Antibody Fv variants against a BolA family transcriptional regulator

The target, a BolA family regulator from Pseudomonadota: MSVIISAQAMDAALRQRLAPTRLEVIDESYQHAGHAGANDSGVGTHFRVRIAGPAFDGKTRVARHRLVYDALQDFIDQGVHAIAIEVL

The starting Fv: VH: QVQLVQSGAEVKKPGASVKVSCKASGYTFTRYYINWMRQAPGQGLEWMGWIRAKNGDTTYADKFQGRVTFTLDTSISTAYMELSRLRSDDTAVYYCARGRNFFLGEFDYWGQGTLVTVSS VL: DVVMTQSPLSLPVTLGQPASISCRSSQSIESEFYIAMLHWYLQKPGQSPQLLIYLIELRASGVPDRFSGSGSGTDFTLKISRVEAEDVGVYYCMQYLQLRATFGQGTKLEIK

Here is the predicted structure of the unmutated complex.
Amino acid sequence: MSVIISAQAMDAALRQRLAPTRLEVIDESYQHAGHAGANDSGVGTHFRVRIAGPAFDGKTRVARHRLVYDALQDFIDQGVHAIAIEVL
Amino acid sequence: QVQLVQSGAEVKKPGASVKVSCKASGYTFTRYYINWMRQAPGQGLEWMGWIRAKNGDTTYADKFQGRVTFTLDTSISTAYMELSRLRSDDTAVYYCARGRNFFLGEFDYWGQGTLVTVSS
Amino acid sequence: DVVMTQSPLSLPVTLGQPASISCRSSQSIESEFYIAMLHWYLQKPGQSPQLLIYLIELRASGVPDRFSGSGSGTDFTLKISRVEAEDVGVYYCMQYLQLRATFGQGTKLEIK
């Protein structure tokens, strides 16, 4: 079954998969509305993840970003276009 | 094991169209996306665009916009690239490649290539 | 519109010696919140390209640890600590900013 793309669903997935000590998922899709082709509604396409936790200890910036992207793979599969990442 | 198998070599005249197939196996086709590249003889790789297997969304490189169309038949896990109004400088090996992560853009598996020759 | 420029375009190397390939983008392909989606491919003679390094520094499955990648901003480097005969081929960098890819021109590595 496909995942629902929302900040709440992504927040829940990240909490389950990465056990963060701090987490905020922000839907920023409204900033991109009206610029897309016929198939881009400007909803559920662009997100920001602000995150901290022991899963990131000792990792390079690249490895930390990959960790978040891997944890959100099913959302990316469903149509997320961009994920900004702030590891706090 | 992931595999992408492309259709055989084609010889076309200028003005014609060509349609190359790319059949995927060894993975859930709709979870990934397919990129198309070409490589003219003795030249480098050139990205043509991608198609998302999940929903058919496409992006075409500006150079090919208006001449290339990507399609799918998900029932047989196959992607297609059609290039129209062929010119002699479209002679190239055409590749499909699986994009492992849509956002990150690494192409982890490639087809064997399809030579398309455009000559009078 | 991101142009990727590789240097050198031809790289003759003695077996067992290090090699270094540069890839430069016409604009920054990273930012405070986005790592560069910068990947390297090797096309051995007569073969399809294969993924070598992804996300600047991560080795693809099966790639030996003599291959490494680094870089930031506009400047990226692929290094081979000791060149082996099987490393012959053309190396391409590729960027993937905003879901659109462009390749460098390629660097042909040959054994001297």
């Amino acid at each position: 079954m496909s995942v629902i793309i929302s900040a709440q669903a992504m927040d829940a997935a990240l909490r389950q998969r990465l056990a963060p000590t701090r987490l905020e998922v922000i839907d920023e899709s409204y900033q991109h509305a009206g610029h897309a082709g016929a198939n881009d509604s400007g909803v559920g396409t662009h997100f920001r993840v602000r995150i901290a936790g022991p899963a990131f200890d000792g990792k390079t910036r690249v490895a930390r970003h990959r960790l978040v992207y891997d944890a959100l793979q099913d959302f990316i599969d469903q149509g997320v276009h961009a994920i900004a990442i702030e590891v706090l | 094991q992931v595999q992408l198998v492309q259709s055989g070599a084609e010889v076309k005249k200028p003005g014609a169209s060509v349609k190359v197939s790319c059949k995927a196996s060894g993975y859930t086709f709709t979870r990934y996306y397919i990129n198309w590249m070409r490589q003219a003889p003795g030249q480098g790789l050139e990205w043509m665009g991608w198609i998302r297997a999940k929903n058919g969304d496409t992006t075409y490189a500006d150079k090919f916009q208006g001449r290339v169309t990507f399609t799918l038949d998900t029932s047989i896990s196959t992607a297609y690239m059609e290039l129209s109004r062929l010119r002699s400088d479209d002679t190239a090996v055409y590749y499909c490649a699986r994009g492992r992560n849509f956002f990150l853009g690494e192409f982890d598996y490639w087809g064997q290539g399809t030579l398309v020759t455009v000559s009078s | 519109d991101v142009v990727m420029t590789q240097s050198p375009l031809s790289l003759p190397v003695t077996l067992g010696q290090p090699a270094s390939i540069s890839c430069r983008s016409s604009q920054s392909i990273e930012s405070e919140f986005y790592i560069a989606m910068l990947h390297w491919y090797l096309q051995k003679p007569g073969q399809s390209p294969q993924l070598l390094i992804y996300l600047i520094e991560l080795r693809a499955s099966g790639v030996p640890d003599r291959f490494s990648g680094s870089g930031s901003g506009t400047d990226f480097t692929l290094k081979i600590s000791r060149v082996e005969a099987e490393d012959v081929g053309v190396y391409y960098c590729m960027q993937y900013l905003q879901l659109r890819a462009t390749f460098g021109q390629g660097t042909k590595l040959e054994i001297k």

The site combined a helical face, running from R61 to D77, with a neighbouring strand, A82 to E86. The Fv met it mainly through CDR-H3, CDR-L1 and CDR-L2. Antibody residues are marked VH or VL and numbered sequentially along each chain; unmarked residues belong to the target. All structures and binding outcomes here were computed, and none was measured.

The first candidate combined VH K54->N and VH D57->A in CDR-H2, where the lysine hydrogen-bonded to Q78 and the aspartate to N39. Together the swaps were neutral for predicted binding, so the start remained the reference, the design to beat. Neither new residue kept a steady contact, suggesting that those bonds contributed little on balance.

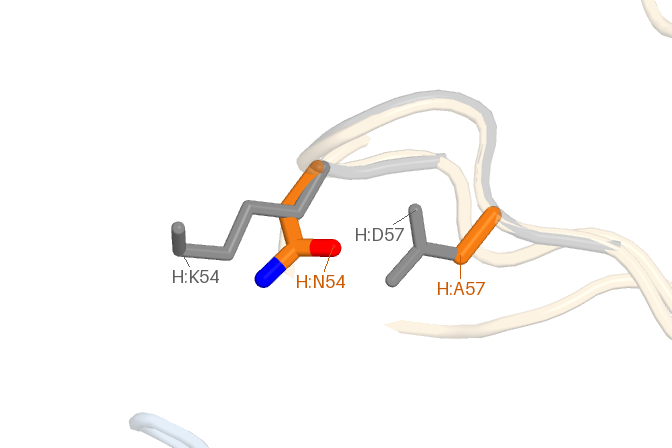
VH K54->N and VH D57->A overlaid on the new pose, with old side chains gray, new ones orange, and no target residue (blue in other close-ups) near enough to draw. Throughout, dashed lines are the polar contacts of just the one model drawn; a bond that most other predictions lack is treated as absent in the text.

VH F102->I changed a CDR-H3 residue that only grazed I76 and H81. Modelled binding moved upward, and this became the reference. The isoleucine merely brushed I76, but VH R100 gained contact with Q73 and a salt bridge to D77, while VL L58 left R66. Removing the ring may have let CDR-H3 settle better against the helix.

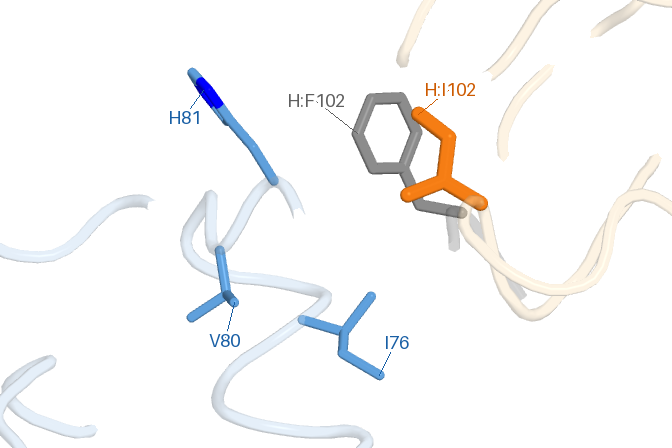
VH F102->I with target I76, V80 and H81.

VL F33->Y added a hydroxyl to a CDR-L1 ring lying against R48, A84, I85 and E86. Predicted binding was about the same, and the reference stood. The tyrosine kept the backbone hydrogen bond to I85 but no longer packed against it, and VL L58 regained R66. A main-chain bond needs no particular ring, which probably helps explain the tolerance.

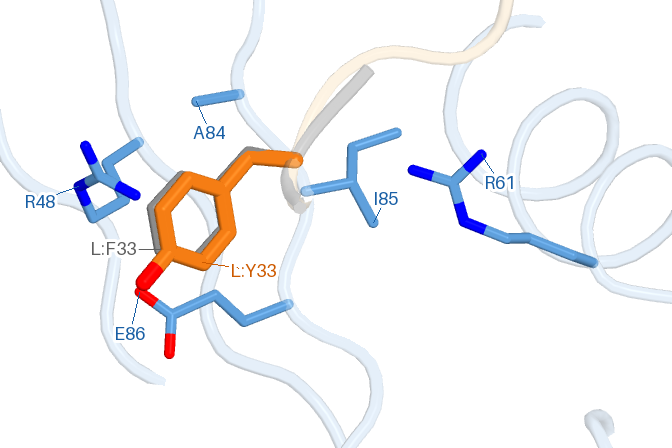
VL F33->Y with target R48, R61, A84, I85 and E86.

The next candidate paired VH F103->S with VL I35->Y. The CDR-H3 phenylalanine sat between helix and strand, among Y69, I76, H81, A82 and I83, while the CDR-L1 isoleucine rested on R61, V62 and H65. The pair was a large setback for predicted binding and was dropped. The Fv could no longer be placed reliably. Lost packing from the serine or crowding by the tyrosine could each be responsible.

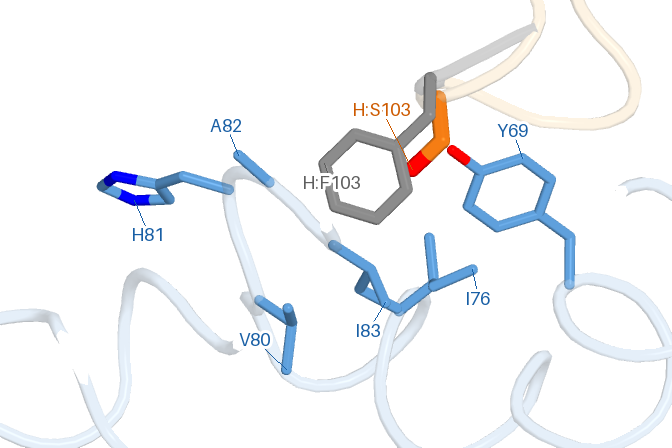
VH F103->S laid onto the earlier pose, with target Y69, I76 and V80 to I83.

VH K54->N was then tried alone, with the lysine now only skimming D77 and Q78. Computed binding moved upward, and the swap joined VH F102->I in the reference. The asparagine had no steady partner, so the contacts do not explain the gain. VH D57->A may have masked it earlier, although the background also differed.

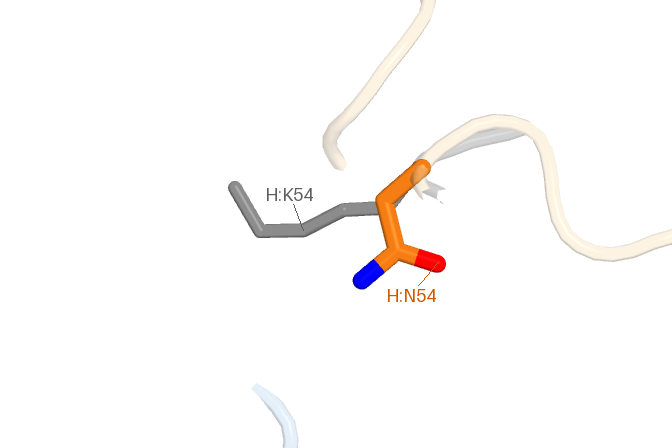
VH K54->N overlaid on the new pose, with no target residue near enough to draw.

VH F103->Y and VL F33->Y put hydroxyls on both the ring between helix and strand and the ring beside I85. Predicted binding was weaker, and neither was kept. VL Y33 preserved its predecessor's contacts, whereas VH Y103 hydrogen-bonded to the I83 backbone but stopped packing against I76 and I83. VH R100 lost its salt bridge to D77 and approached the like-charged R66, and VL Y34 lost its bond to A84. Since the VL swap had been neutral alone, the likelier trouble was a hydroxyl in the largely nonpolar surroundings of VH 103.

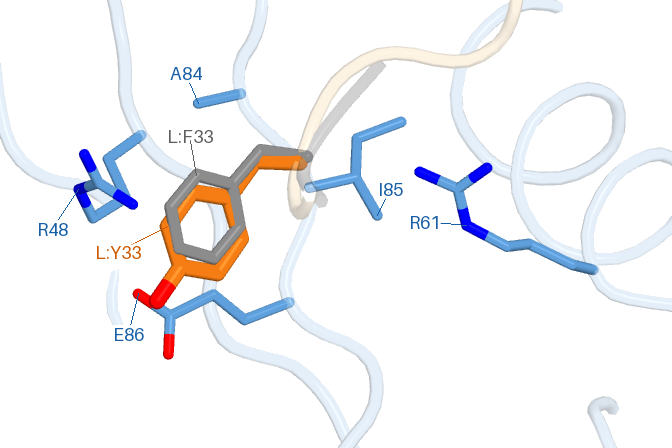
VL F33->Y beside target R48, R61, A84, I85 and E86.

VL I35->P came with VL L99->G. The isoleucine touched R61, V62, H65 and Y69, while the CDR-L3 leucine had no steady target contact. This was a major setback in the prediction, and the reference held. Proline reached only H65, VL F33 lost packing against R48 and I85, and VL Y34 lost its bond to A84, although VH E106 gained a salt bridge to R66. Proline may have distorted CDR-L1, but glycine could also have removed internal support.

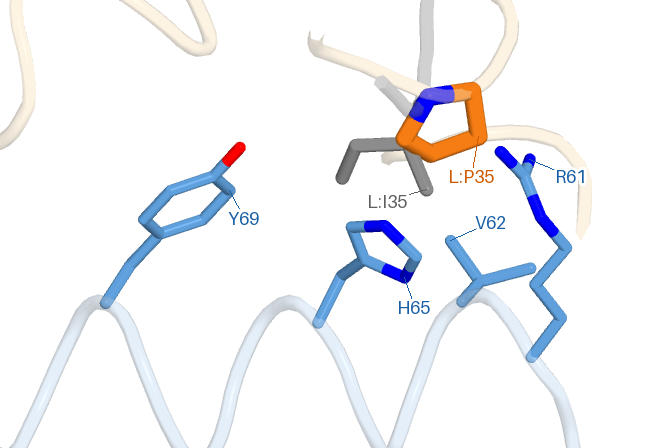
VL I35->P with target R61, V62, H65 and Y69.

VL Y34->R replaced a CDR-L1 tyrosine that lay along A82, I83 and A84 and hydrogen-bonded to the A84 backbone. Modelled binding moved downward, so the tyrosine stayed. The arginine gave up the strand and only brushed R61, H65 and Y69. A flat ring probably covers this alanine-rich stretch better than a flexible, charged chain.

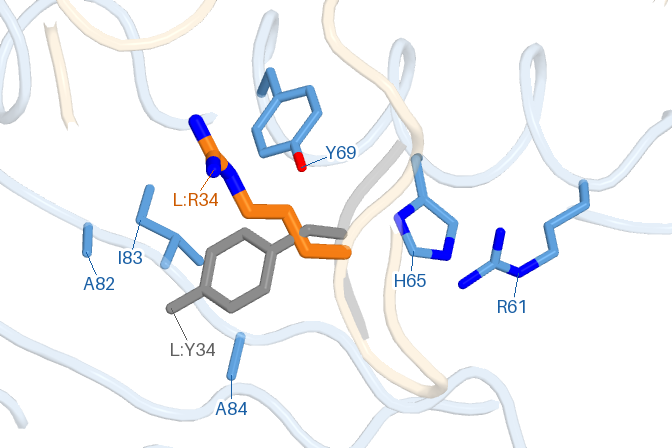
VL Y34->R with target R61, H65, Y69 and A82 to A84.

VL E57->W changed a CDR-L2 glutamate resting against V62. Predicted binding was far weaker, and the swap was discarded. No dependable pose emerged, so any reason is tentative: the indole may have been too bulky, or the negative charge may have suited this arginine-bearing end of the helix.

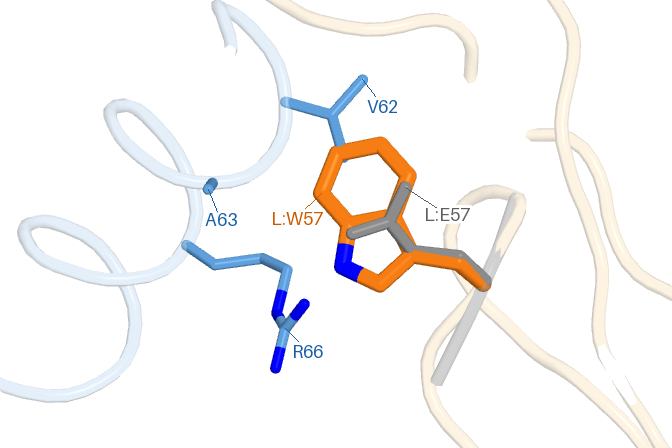
VL E57->W laid onto the earlier pose, with target V62, A63 and R66.

VH R100->H replaced the CDR-H3 arginine that formed a salt bridge with D77. It was a setback for computed binding and was not carried forward. Histidine made only glancing contact with Q73. Being shorter and mostly uncharged, it presumably could not maintain the ion pair.

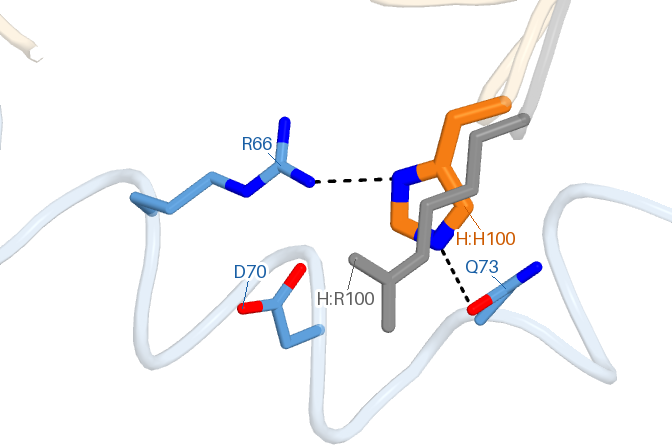
VH R100->H overlaid on the new pose, with target R66, D70 and Q73.

Another candidate combined VL E32->Y with VL E57->W. The former glutamate, in CDR-L1, hydrogen-bonded to R61 through its backbone, and the latter touched V62. Modelled binding fell sharply, leaving the reference unchanged. Again the complex had no trustworthy pose. The tryptophan alone had done as much, so this said little about the tyrosine.

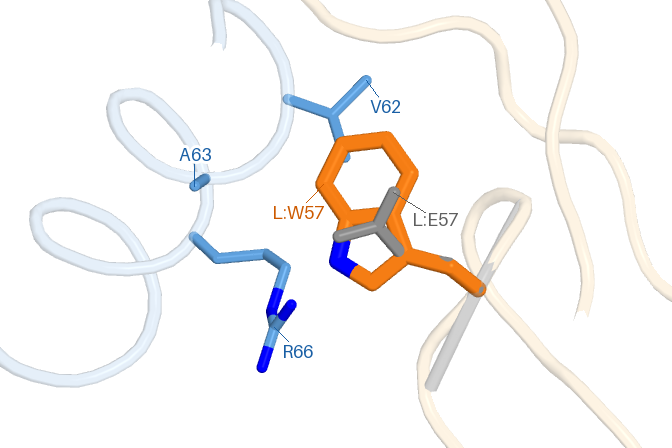
VL E57->W superposed on the earlier pose, beside target V62, A63 and R66.

VH F103->K exchanged the ring among Y69, I76, H81, A82 and I83 for a lysine. Predicted binding was far weaker, and the phenylalanine stayed. Lysine packed only against H81, while VH R100 lost its salt bridge, VL F33 its packing against I85 and VL Y34 its bond to A84. Burying a charge here is probably costly, and the disturbance seemed to spread across the interface.

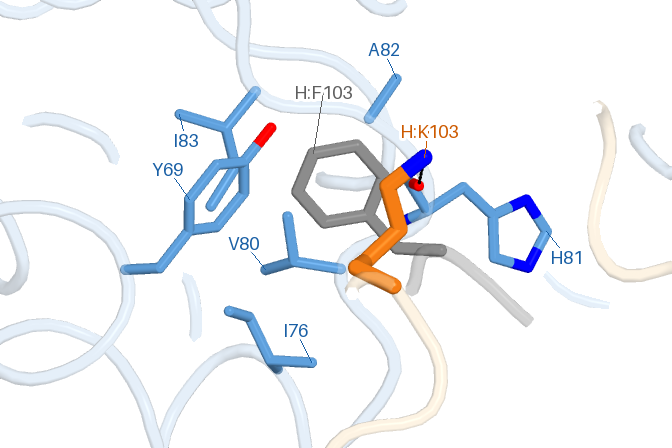
VH F103->K with target Y69, I76 and V80 to I83.

VH R31->N and VH R52->S removed arginines from CDR-H1 and CDR-H2. In the reference, the former just reached D77 and the latter had no steady partner. The pair was neutral for predicted binding and was not adopted. The asparagine still grazed D77 and the serine stayed free, while VH N101 gained a hydrogen bond to D77 and VL E30 a salt bridge to R61. Perhaps the arginines mattered little, or the new bonds compensated.

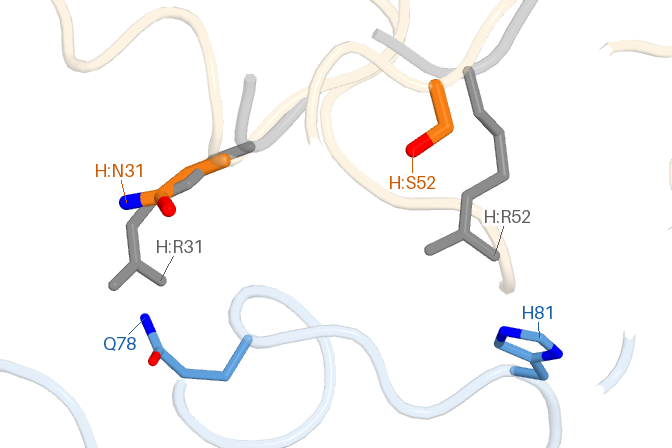
VH R31->N and VH R52->S with target Q78 and H81.

VH I102->L shifted the branch point of a side chain that now leaned on H81. Modelled binding moved neither up nor down, so the isoleucine remained. Leucine made the same contact, suggesting that either aliphatic shape would serve.

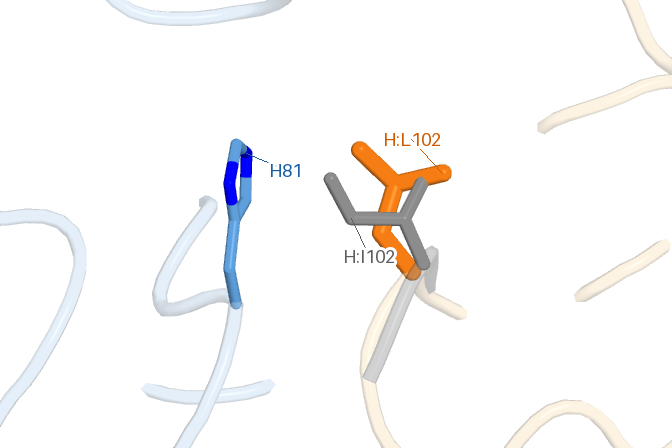
VH I102->L with target H81.

VH F103->L came with VL F33->Y, changing the phenylalanine between helix and strand and the one against R48, A84, I85 and E86. Predicted binding was stronger, and both swaps entered the reference. Each new residue kept all its predecessor's partners, so the contacts alone do not account for the gain. With the VL swap neutral on an earlier background, a better fit for leucine is plausible, but it was never tried alone.

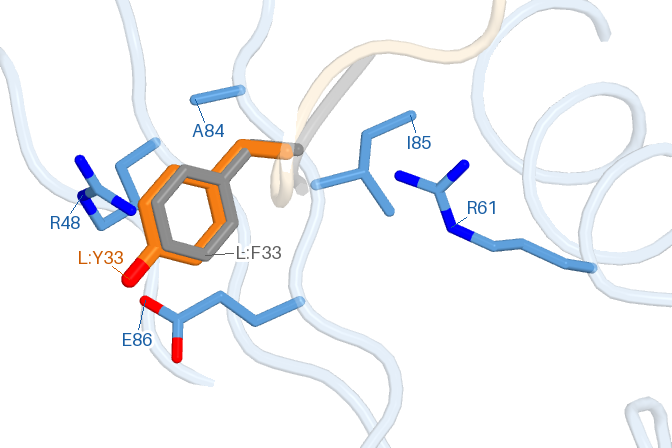
VL F33->Y alongside target R48, R61, A84, I85 and E86.

That candidate was the best overall, carrying VH K54->N, VH F102->I, VH F103->L and VL F33->Y. Its predicted binding was far better than the start's, and its interface was modelled with confidence.

The final Fv: VH: QVQLVQSGAEVKKPGASVKVSCKASGYTFTRYYINWMRQAPGQGLEWMGWIRANNGDTTYADKFQGRVTFTLDTSISTAYMELSRLRSDDTAVYYCARGRNILLGEFDYWGQGTLVTVSS VL: DVVMTQSPLSLPVTLGQPASISCRSSQSIESEYYIAMLHWYLQKPGQSPQLLIYLIELRASGVPDRFSGSGSGTDFTLKISRVEAEDVGVYYCMQYLQLRATFGQGTKLEIK

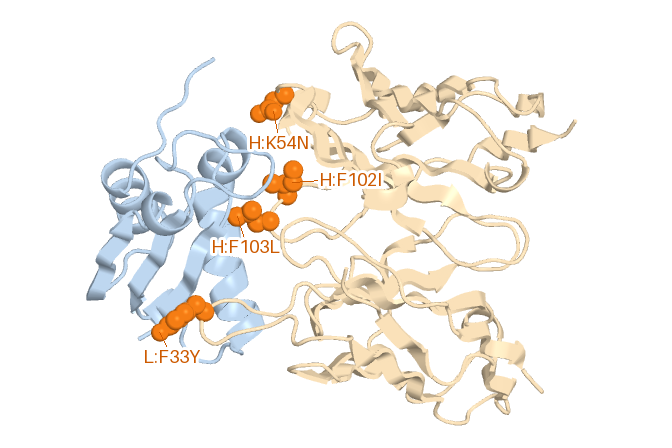
The final complex, with the target pale blue, the Fv pale orange and side chains that differ from the start as orange spheres.

The predictions favor a nonpolar side chain at VH 103, between helix and strand. Leucine, paired with VL Y33, did best, and candidates with serine, tyrosine or lysine there all fell behind. Nearby, they favor an aliphatic residue over phenylalanine at VH 102, and arginine over histidine at VH 100 to pair with D77. Asparagine was preferred to lysine at VH 54 and reached the D77 backbone in the final model.

In VL, they favor phenylalanine or tyrosine at 33 with its backbone bond to I85, tyrosine at 34 along the strand, isoleucine at 35 against the helix, and glutamate at 57 beside T60 and V62. The clearest things to avoid are a positive charge at VH 103 or VL 34 and tryptophan at VL 57. Proline and tyrosine at VL 35 are also suspect, though each was seen only alongside another swap.